Nanobody variants against a Streptosporangiaceae anti-sigma factor antagonist

Target sequence: MTTRLGVTVSHEATHTLVTLTGELDVISGERLSTVFGKLSEEGGTRLVVDASELTFCDSMGLRLLLEAHDRAVEAGGFMKLAGVRGVFRRILTVTGLHAAFPIYETLADALETLDD

Starting nanobody (VHH, 117 residues): QWQLVESGGGLVQAGGSLRLSCTASGFLSRVDILGWYRQTAGNEREWVAFIFGEGFRIYADSVKGRFTISRDNAKNTVYLQMNSLKPEDTAVYYCAAQTLSELEVSWGQGTPVTVSS

Predicted starting complex, target first:
């Protein structure tokens, strides 16, 4: 049996790193929704999402990311997407939603922006 | 794959309202993302408002609070209610239907909106 989505959370000094591996869809998205909910309860509003190993994302996945982004920004924080490439990059480009997030090609690039 | 026809554009004074309509030749319920873009001369199309399949709606910051997107599946129609219009809202507005499994966007022909001061 193949794990559809891996989600790991690492609490760093200036941000919370959320790493996504695999496929983000209606079934697997429940795990991510739970993680974002916990982070919100803990006051985690400075989020960096590493999507470099994300191989699929459907409309449910996009919705979860947009909701988390809006929640973080409303709380005075941010949500930055890093490692946007491959199929996920194409989905964001086709939808025009690449303009809805601060997006970076690499995690290193995203981390360099945290002085904002 | 989808034929989309926009209507409702026109000339309106700043502060006024317009309602755009987009009618599709196929079932809108099979579309992952449905929404509106706009384009000014010499610029790329920019997204304005989207509905995801179950009705989650998102708006660009520039229109948030002034524009409302909705859909009527029985009529295969999506609407954009535009209130408190500003001259910078002047653009050609395009309806779009997207299926993510095919990474494909179907576009309408566009409906011009001019907001005069």
């Amino acid at each position: 049996m193949t794990t559809r989505l891996g989600v790991t959370v690492s609490h760093e000094a200036t941000h919370t790193l959320v790493t996504l591996t695999g496929e983000l869809d209606v079934i697997s998205g429940e795990r991510l929704s739970t993680v974002f909910g916990k982070l919100s309860e803990e006051g985690g509003t400075r989020l960096v999402v590493d999507a470099s190993e994300l191989t699929f994302c459907d409309s449910m996945g996009l919705r979860l990311l947009l909701e988390a982004h809006d929640r973080a920004v409303e709380a005075g924080g941010f949500m930055k997407l890093a490692g946007v490439r491959g199929v996920f990059r194409r989905i964001l480009t086709v939808t025009g939603l690449h303009a809805a997030f601060p997006i970076y090609e690499t995690l290193a690039d995203a981390l360099e922006t945290l002085d904002d | 794959q989808w034929q989309l026809v926009e209507s409702g554009g026109g000339l309106v004074q700043a502060g006024g309202s317009l309602r755009l309509s987009c009618t599709a030749s196929g079932f809108l319920s099979r579309v992952d993302i449905l929404g509106w873009y706009r384009q000014t001369a010499g610029n790329e199309r920019e997204w304005v408002a989207f509905i995801f399949g179950e009705g989650f709606r998102i708006y660009a910051d520039s229109v948030k609070g002034r524009f409302t997107i909705s859909r009527d599946n029985a009529k295969n129609t999506v609407y954009l209610q535009m209130n408190s219009l500003k001259p910078e809202d002047t653009a050609v507005y395009y309806c779009a239907a997207q299926t993510l499994s095919e990474l494909e966007v179907s576009w309408g022909q566009g409906t011009p909106v001019t907001v005069s001061s």

The target is an anti-sigma factor antagonist from Streptosporangiaceae, and the site on it is mostly helical. One stretch, from Asp58 to Asp70, mixes the nonpolar Leu62 and Leu66 with the polar Ser59 and the charged Arg63 and Glu67. The other, from Arg90 to Ala100, presents a largely nonpolar surface that includes Ile91, Val94, Thr95 and Leu97.

In the starting nanobody, Phe52, Phe56 and Ile58 of CDR2 lie against the first stretch. Its Ile33, Tyr37, Trp47 and Phe50 meet the second, as do Gln98, Leu103 and Val105 of CDR3, while its Leu100 reaches both. Residues are numbered sequentially along each chain, not by an antibody scheme.

Every structure and binding outcome here comes from computation rather than experiment. Each trial mutates the working design, meaning the best design so far, and is compared with it.

Trial 1. The E54W variant is predicted to bind less strongly than the working design. Binder Glu54, in CDR2, has no stable contact with the target, and with tryptophan there the complex cannot be modelled with confidence. The large indole may be hard to accommodate, but there are no reliable contacts to confirm this. Glu54 stays.

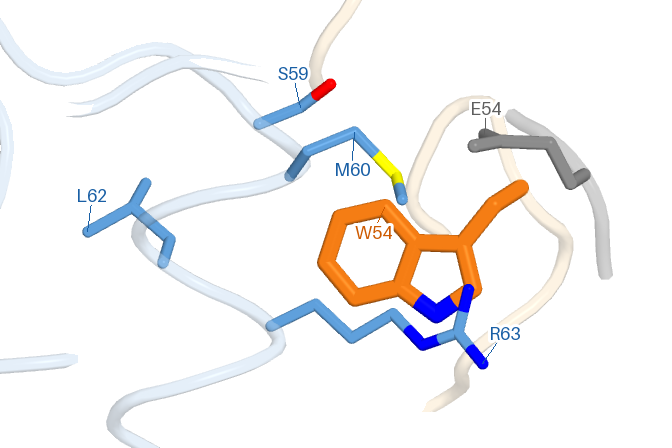
E54W near target Ser59, Met60, Leu62 and Arg63, with the old side chain in gray, the new one in orange and target residues in blue. In every panel, a dashed line is a polar contact in that particular model; the description keeps to bonds found in a majority of the models.

Trial 2. Looking at L100K, the predicted effect on binding is about neutral. Binder Leu100, in CDR3, rests against target Ser59 and Ile91, whereas the lysine finds no lasting partner. Elsewhere, binder Tyr37 takes over from Ile33 in packing against target Thr95, and binder Phe52 picks up target Arg63. These adjustments may offset the loss, or the leucine may contribute little. The mutation is not carried forward.

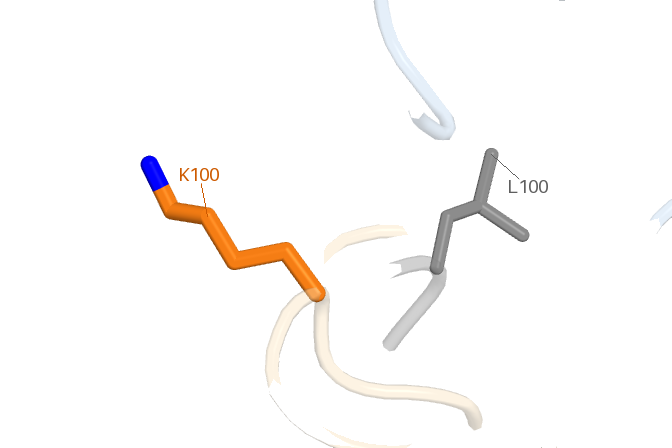
L100K, with the old binder laid onto the new pose and no target residue close enough to draw.

Trial 3. For binding to the target, V105E is predicted to be harmful. Binder Val105, in CDR3, makes a nonpolar contact with target Val94, and the glutamate variant yields no trustworthy arrangement of the two chains. A plausible reason is that a carboxylate beside a valine gives up water without gaining a polar partner. Val105 stays.

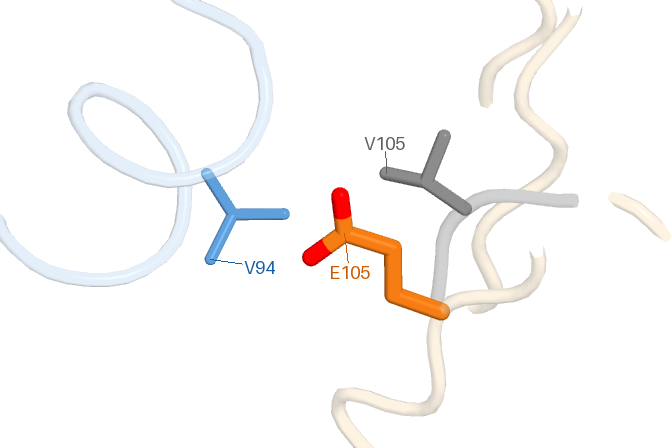
V105E with target Val94.

Trial 4. The takeaway for E104F is that predicted binding improves. Binder Glu104, in CDR3, only grazes target Val94, and the phenylalanine has no consistent contact at all. Binder Tyr37 gains packing against target Thr95, while binder Ile33 loses target Thr95 and binder Phe52 loses target Leu62. These contacts do not explain the gain, which may arise indirectly through the shape of the loop. E104F joins the working design.

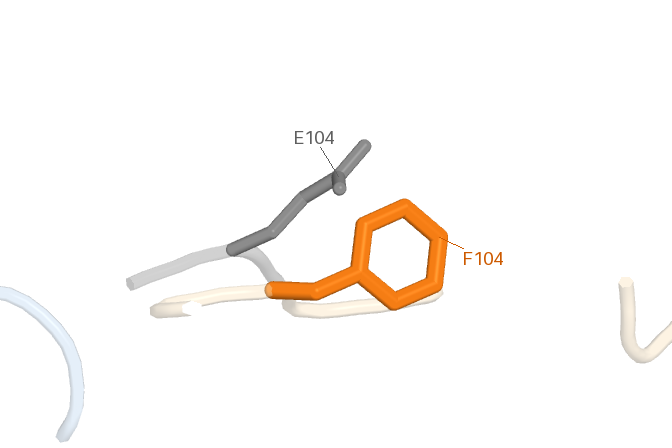
E104F, with no target residue near enough to be shown.

Trial 5. Q98V with V105P versus the working design: the predicted advantage goes to the working design. Both mutations lie in CDR3. Binder Gln98 sits against target Thr95, which the shorter valine hardly reaches, while proline at 105 firms up what has become a marginal contact with target Val94. Binder Phe52 also gains target Leu62, and binder Leu100 gains target Asp58. Looser packing at 98 or proline's constraint on the backbone could be responsible, but the trial does not separate them. Neither mutation is kept.

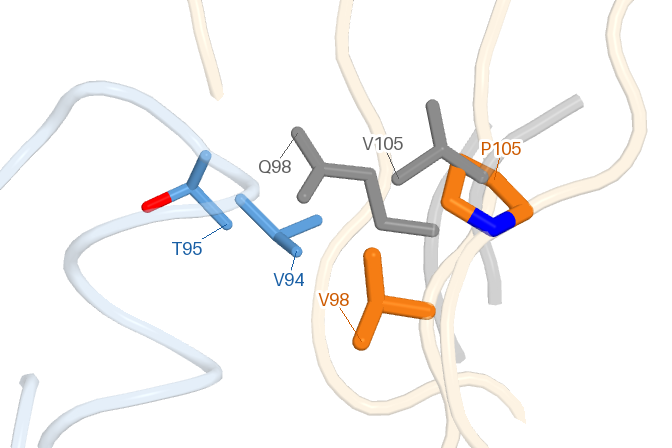
Q98V and V105P with target Val94 and Thr95.

Trial 6. The Q98I variant is predicted to bind more strongly than the working design. Isoleucine keeps the contact that binder Gln98 makes with target Thr95, and binder Val105 now settles against target Val94. Replacing a polar amide with hydrocarbon probably suits the methyl groups of this patch. Isoleucine also reaches farther than the valine of trial 5, though the accompanying proline clouds that comparison. Q98I is carried forward.

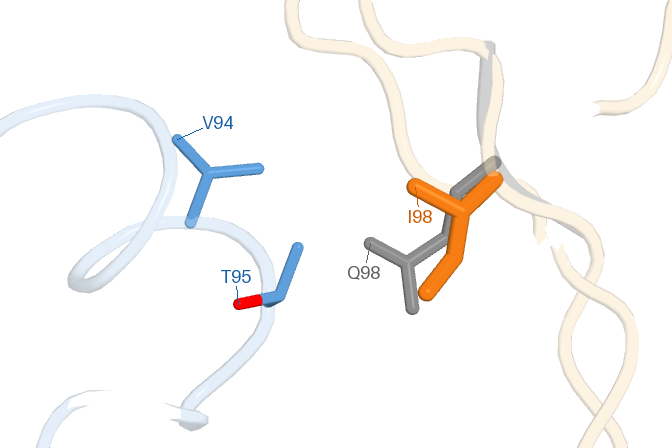
Q98I with target Val94 and Thr95.

Trial 7. Looking at F56Y with L100Y, the computed binding verdict is strongly unfavorable. In CDR2, binder Tyr56 retains the phenylalanine's contacts with target Arg63, Leu66 and Glu67 and adds a hydrogen bond to target Asp70. In CDR3, where Leu100 now touches only target Ser59, the tyrosine spreads over target Cys57, Asp58, Ser59 and Ile91 and hydrogen-bonds to the Cys57 backbone. Binder Leu103 also reaches target Val87. The added contacts do not account for the drop. Crowding or the cost of burying hydroxyl groups might, but neither tyrosine can be singled out. Both are dropped.

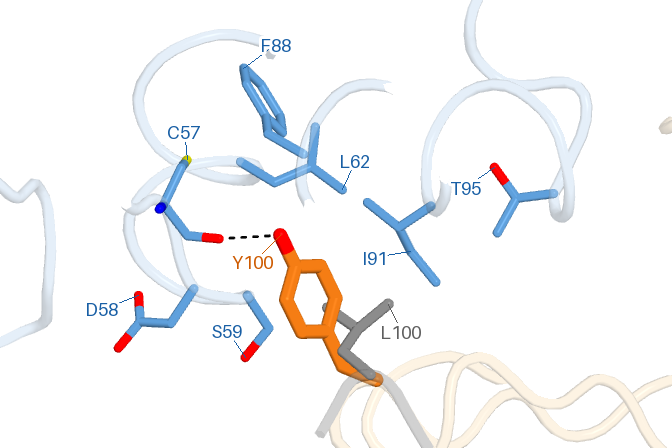
L100Y with target Cys57, Asp58, Ser59, Leu62, Phe88, Ile91 and Thr95.

Trial 8. For modelled binding, L103Q is harmful. Binder Leu103, in CDR3, lies across target Arg90 and Ile91. Glutamine stays against the arginine and hydrogen-bonds to it, but lets go of the isoleucine. A salt bridge that the working design makes between its framework Lys64 and target Asp70 also disappears. The new hydrogen bond seems a poor exchange for nonpolar packing, and Leu103 stays.

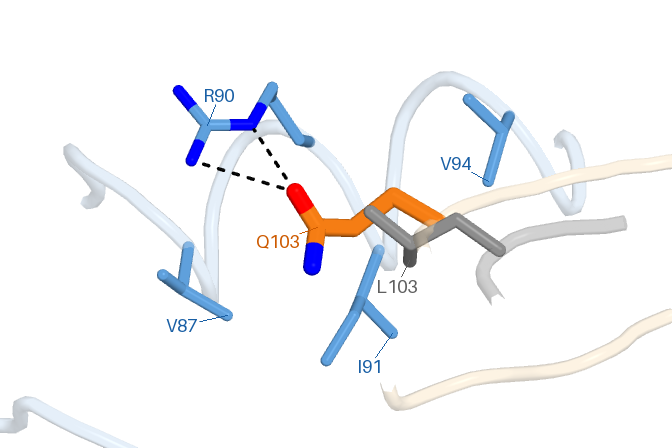
L103Q with target Val87, Arg90, Ile91 and Val94.

Trial 9. The takeaway for F56L with F104L is that predicted binding deteriorates. Leucine at binder position 56 still meets target Arg63 and Glu67, but misses the Leu66 that the ring covers. At 104, a faint contact with target Val94 vanishes, and binder Phe52 also parts from target Ser59. Thinner cover of target Leu66 is a reasonable explanation, although the two mutations are not tested apart. Both phenylalanines remain.

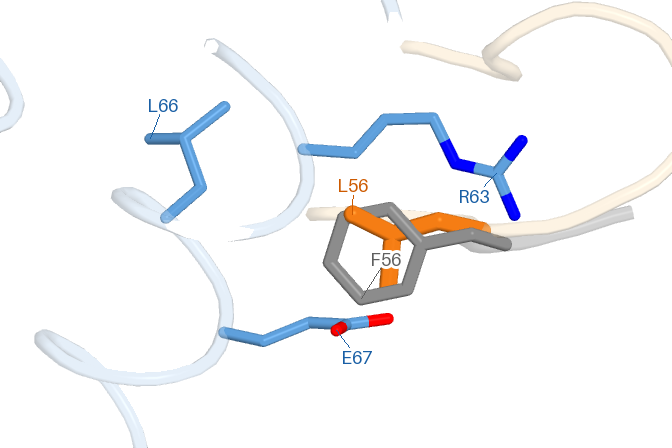
F56L with target Arg63, Leu66 and Glu67.

Trial 10. I58H versus the working design: the working design comes out ahead in predicted binding. Binder Ile58, in CDR2, leans on target Leu66, and so does the histidine. Binder Phe50 gains target Thr95 and binder Leu100 gains target Asp58, while binder Asp32 loses its contact with target Ser59. Since the partner at 58 is unchanged, the difference may be chemical, a polar imidazole being a poorer match for leucine than an aliphatic chain is. Ile58 stays.

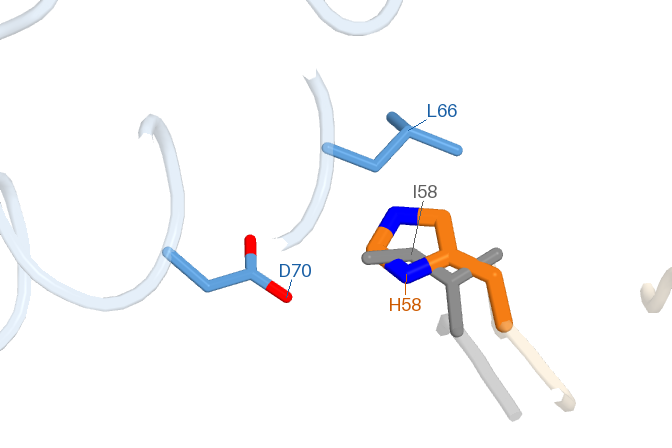
I58H with target Leu66 and Asp70.

Trial 11. The L103G variant is predicted to bind far less strongly than the working design. Without a side chain, binder position 103 gives up its packing against target Arg90 and Ile91 and merely brushes them and Val94. The salt bridge from binder Lys64 to target Asp70 is lost too. Glycine probably leaves nonpolar surface uncovered and may also loosen CDR3. The mutation is not kept.

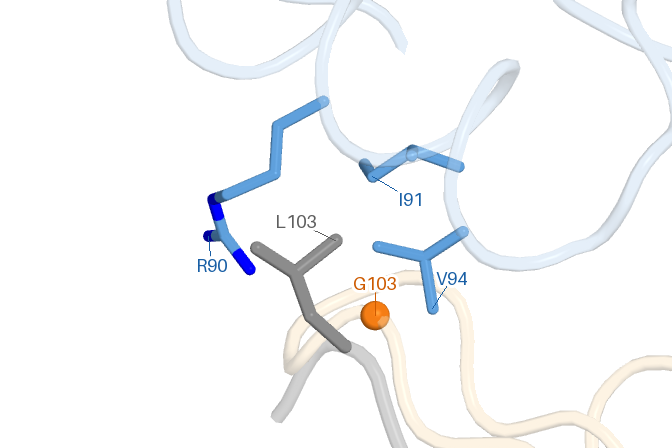
L103G with target Arg90, Ile91 and Val94.

Trial 12. Looking at L103W, the predicted binding verdict is unfavorable. Tryptophan preserves the leucine's contacts with target Arg90 and Ile91 and extends to target Val87. Binder Ile58 also gains target Leu97, and binder Leu100 gains target Ile91, so the contacts alone do not explain the result. Taken with glutamine and glycine, it suggests that this spot prefers a nonpolar side chain of moderate size. Leu103 stays.

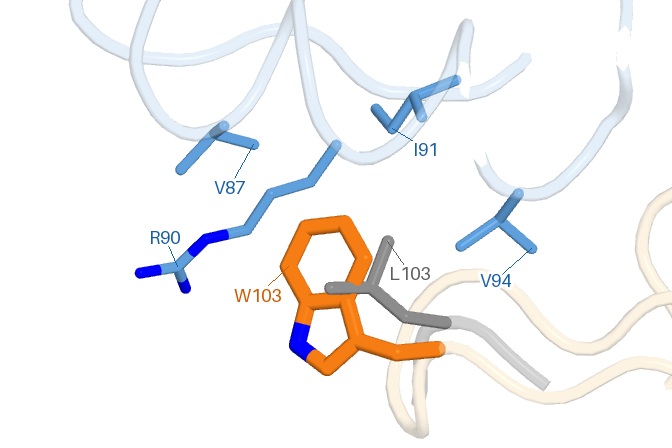
L103W with target Val87, Arg90, Ile91 and Val94.

Trial 13. For predicted binding, R57I with F104E makes little difference. Neither arginine nor isoleucine at binder position 57, in CDR2, holds on to the target. Glutamate at 104 loses the phenylalanine's light touch on target Val94, and the bridge between binder Lys64 and target Asp70 is absent. F104E undoes the mutation from trial 4, so either R57I compensates or Phe104 matters less in this background. The working design is unchanged.

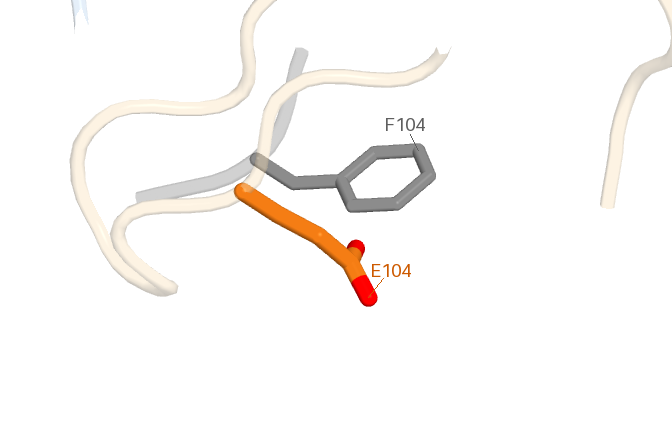
F104E, with no target residue within drawing range.

Trial 14. The takeaway for R30G with E54D is that modelled binding improves. Binder position 30, in CDR1, has no persistent target contact as arginine or glycine. In CDR2, Glu54 only skims target Arg63, whereas Asp54 forms a salt bridge with it. Binder Asp32 also gains a hydrogen bond to target Ser59. The shorter acid may place its charge better, and glycine may let CDR1 adjust, but the credit belongs to the pair. Both are carried forward.

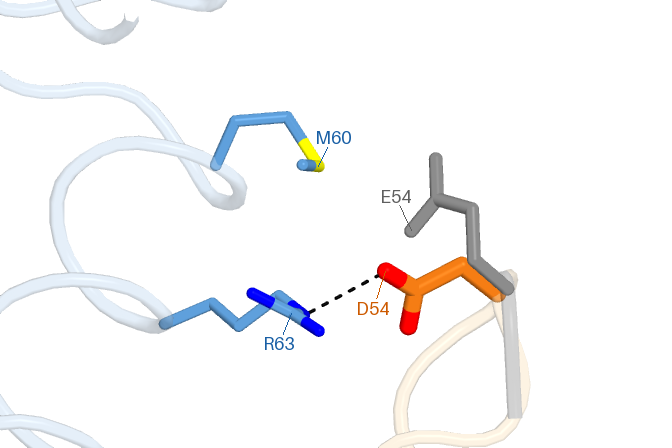
E54D with target Met60 and Arg63.

Trial 15. F52S versus the working design: a large predicted advantage to the working design. Binder Phe52, in CDR2, lies against target Arg63 and Leu66, while serine manages only a glancing contact with target Ser59. The nanobody shifts on the target. Its Asp32 loses both hydrogen bond and packing with target Ser59, its Trp47 leaves target Ala100, and its Leu100 picks up target Asp58. Such scattered changes suggest that the ring helps seat the whole binder. Phe52 stays.

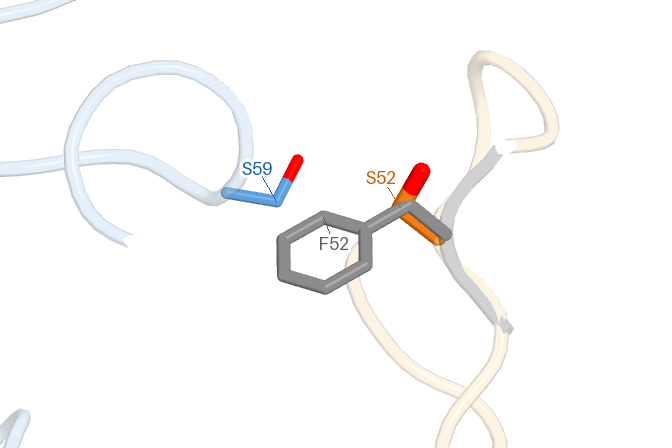
F52S with target Ser59, the old binder laid onto the new pose.

Trial 16. The variant carrying F52N and D54R is expected to bind far less strongly than the working design. Binder Asn52 hydrogen-bonds to target Ser59 instead of covering target Arg63 and Leu66. Binder Arg54 rests on target Met60, and the salt bridge to target Arg63 is gone. Binder Asp32 loses its hold on target Ser59 and binder Phe56 leaves target Leu66, although binder Ile33 and Leu100 gain target Ser59 and Asp58, respectively. Losing the ring probably hurts, as in trial 15, and a positive charge near the target's arginine may add to the cost. Neither mutation is kept.

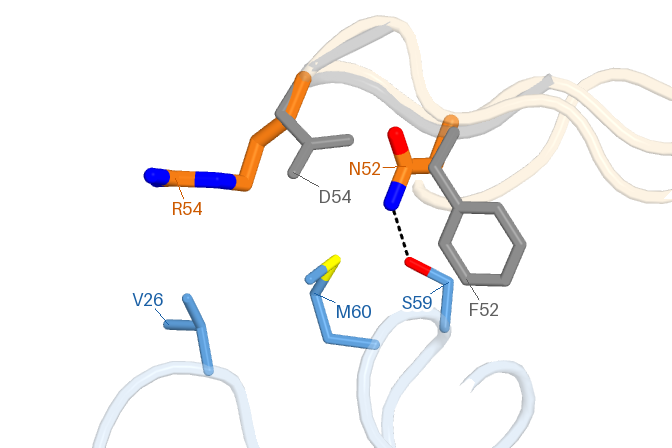
F52N and D54R with target Val26, Ser59 and Met60, the old binder laid onto the new pose.

Trial 17. Looking at I33V, the computed binding verdict is unfavorable. Binder Ile33, in CDR1, just reaches target Leu62, and valine, one carbon smaller, has no regular contact. So small a change explains little, though the extra carbon may also support neighboring binder side chains. Ile33 stays.

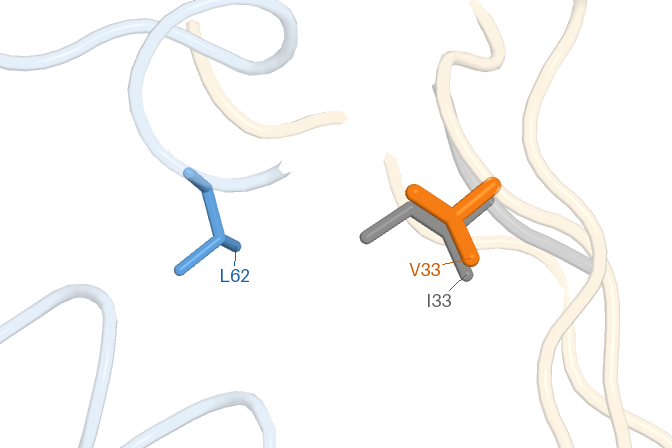
I33V with target Leu62.

The best design overall is the one from trial 14, which carries R30G, E54D, Q98I and E104F. Its predicted binding is far better than that of the start, and its interface is modelled with moderate confidence.

Final sequence: QWQLVESGGGLVQAGGSLRLSCTASGFLSGVDILGWYRQTAGNEREWVAFIFGDGFRIYADSVKGRFTISRDNAKNTVYLQMNSLKPEDTAVYYCAAITLSELFVSWGQGTPVTVSS

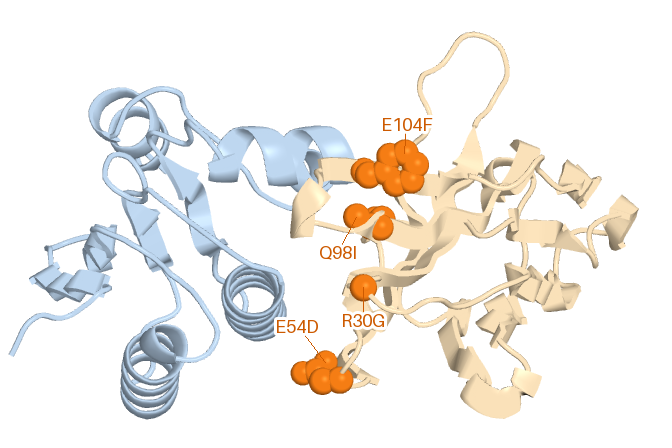
The whole final complex, with the target in pale blue, the binder in pale orange and the side chains that differ from the start as orange spheres.

Along the target helix bearing Arg63 and Leu66, the predictions favor nonpolar cover with polar partners around it. The clearest need is the ring of binder Phe52, supported by an aliphatic Ile58 and, on the evidence of paired mutations only, Phe56. Around these, the best model pairs binder Asp54 with target Arg63, binder Lys64 with target Asp70, and binder Asp32 with target Ser59, though none of these links is tested alone.

On the target stretch from Arg90 to Ala100, the predictions favor aliphatic CDR3 side chains of moderate size: binder Ile98 on target Thr95, binder Leu103 on target Arg90 and Ile91, and binder Val105 on target Val94. The binder's aromatic Tyr37, Trp47 and Phe50 complete this face but are never varied. Binder Phe104 is retained, although its benefit appears indirect and may depend on the background.

The predictions disfavor a small polar residue at binder position 52, tryptophan at 54, histidine at 58, valine at 33, glutamate at 105, and a polar, absent or oversized side chain at 103. They also caution against choosing by added contacts alone, since variants that gain hydrogen bonds or touch more of this target can still have weaker predicted binding.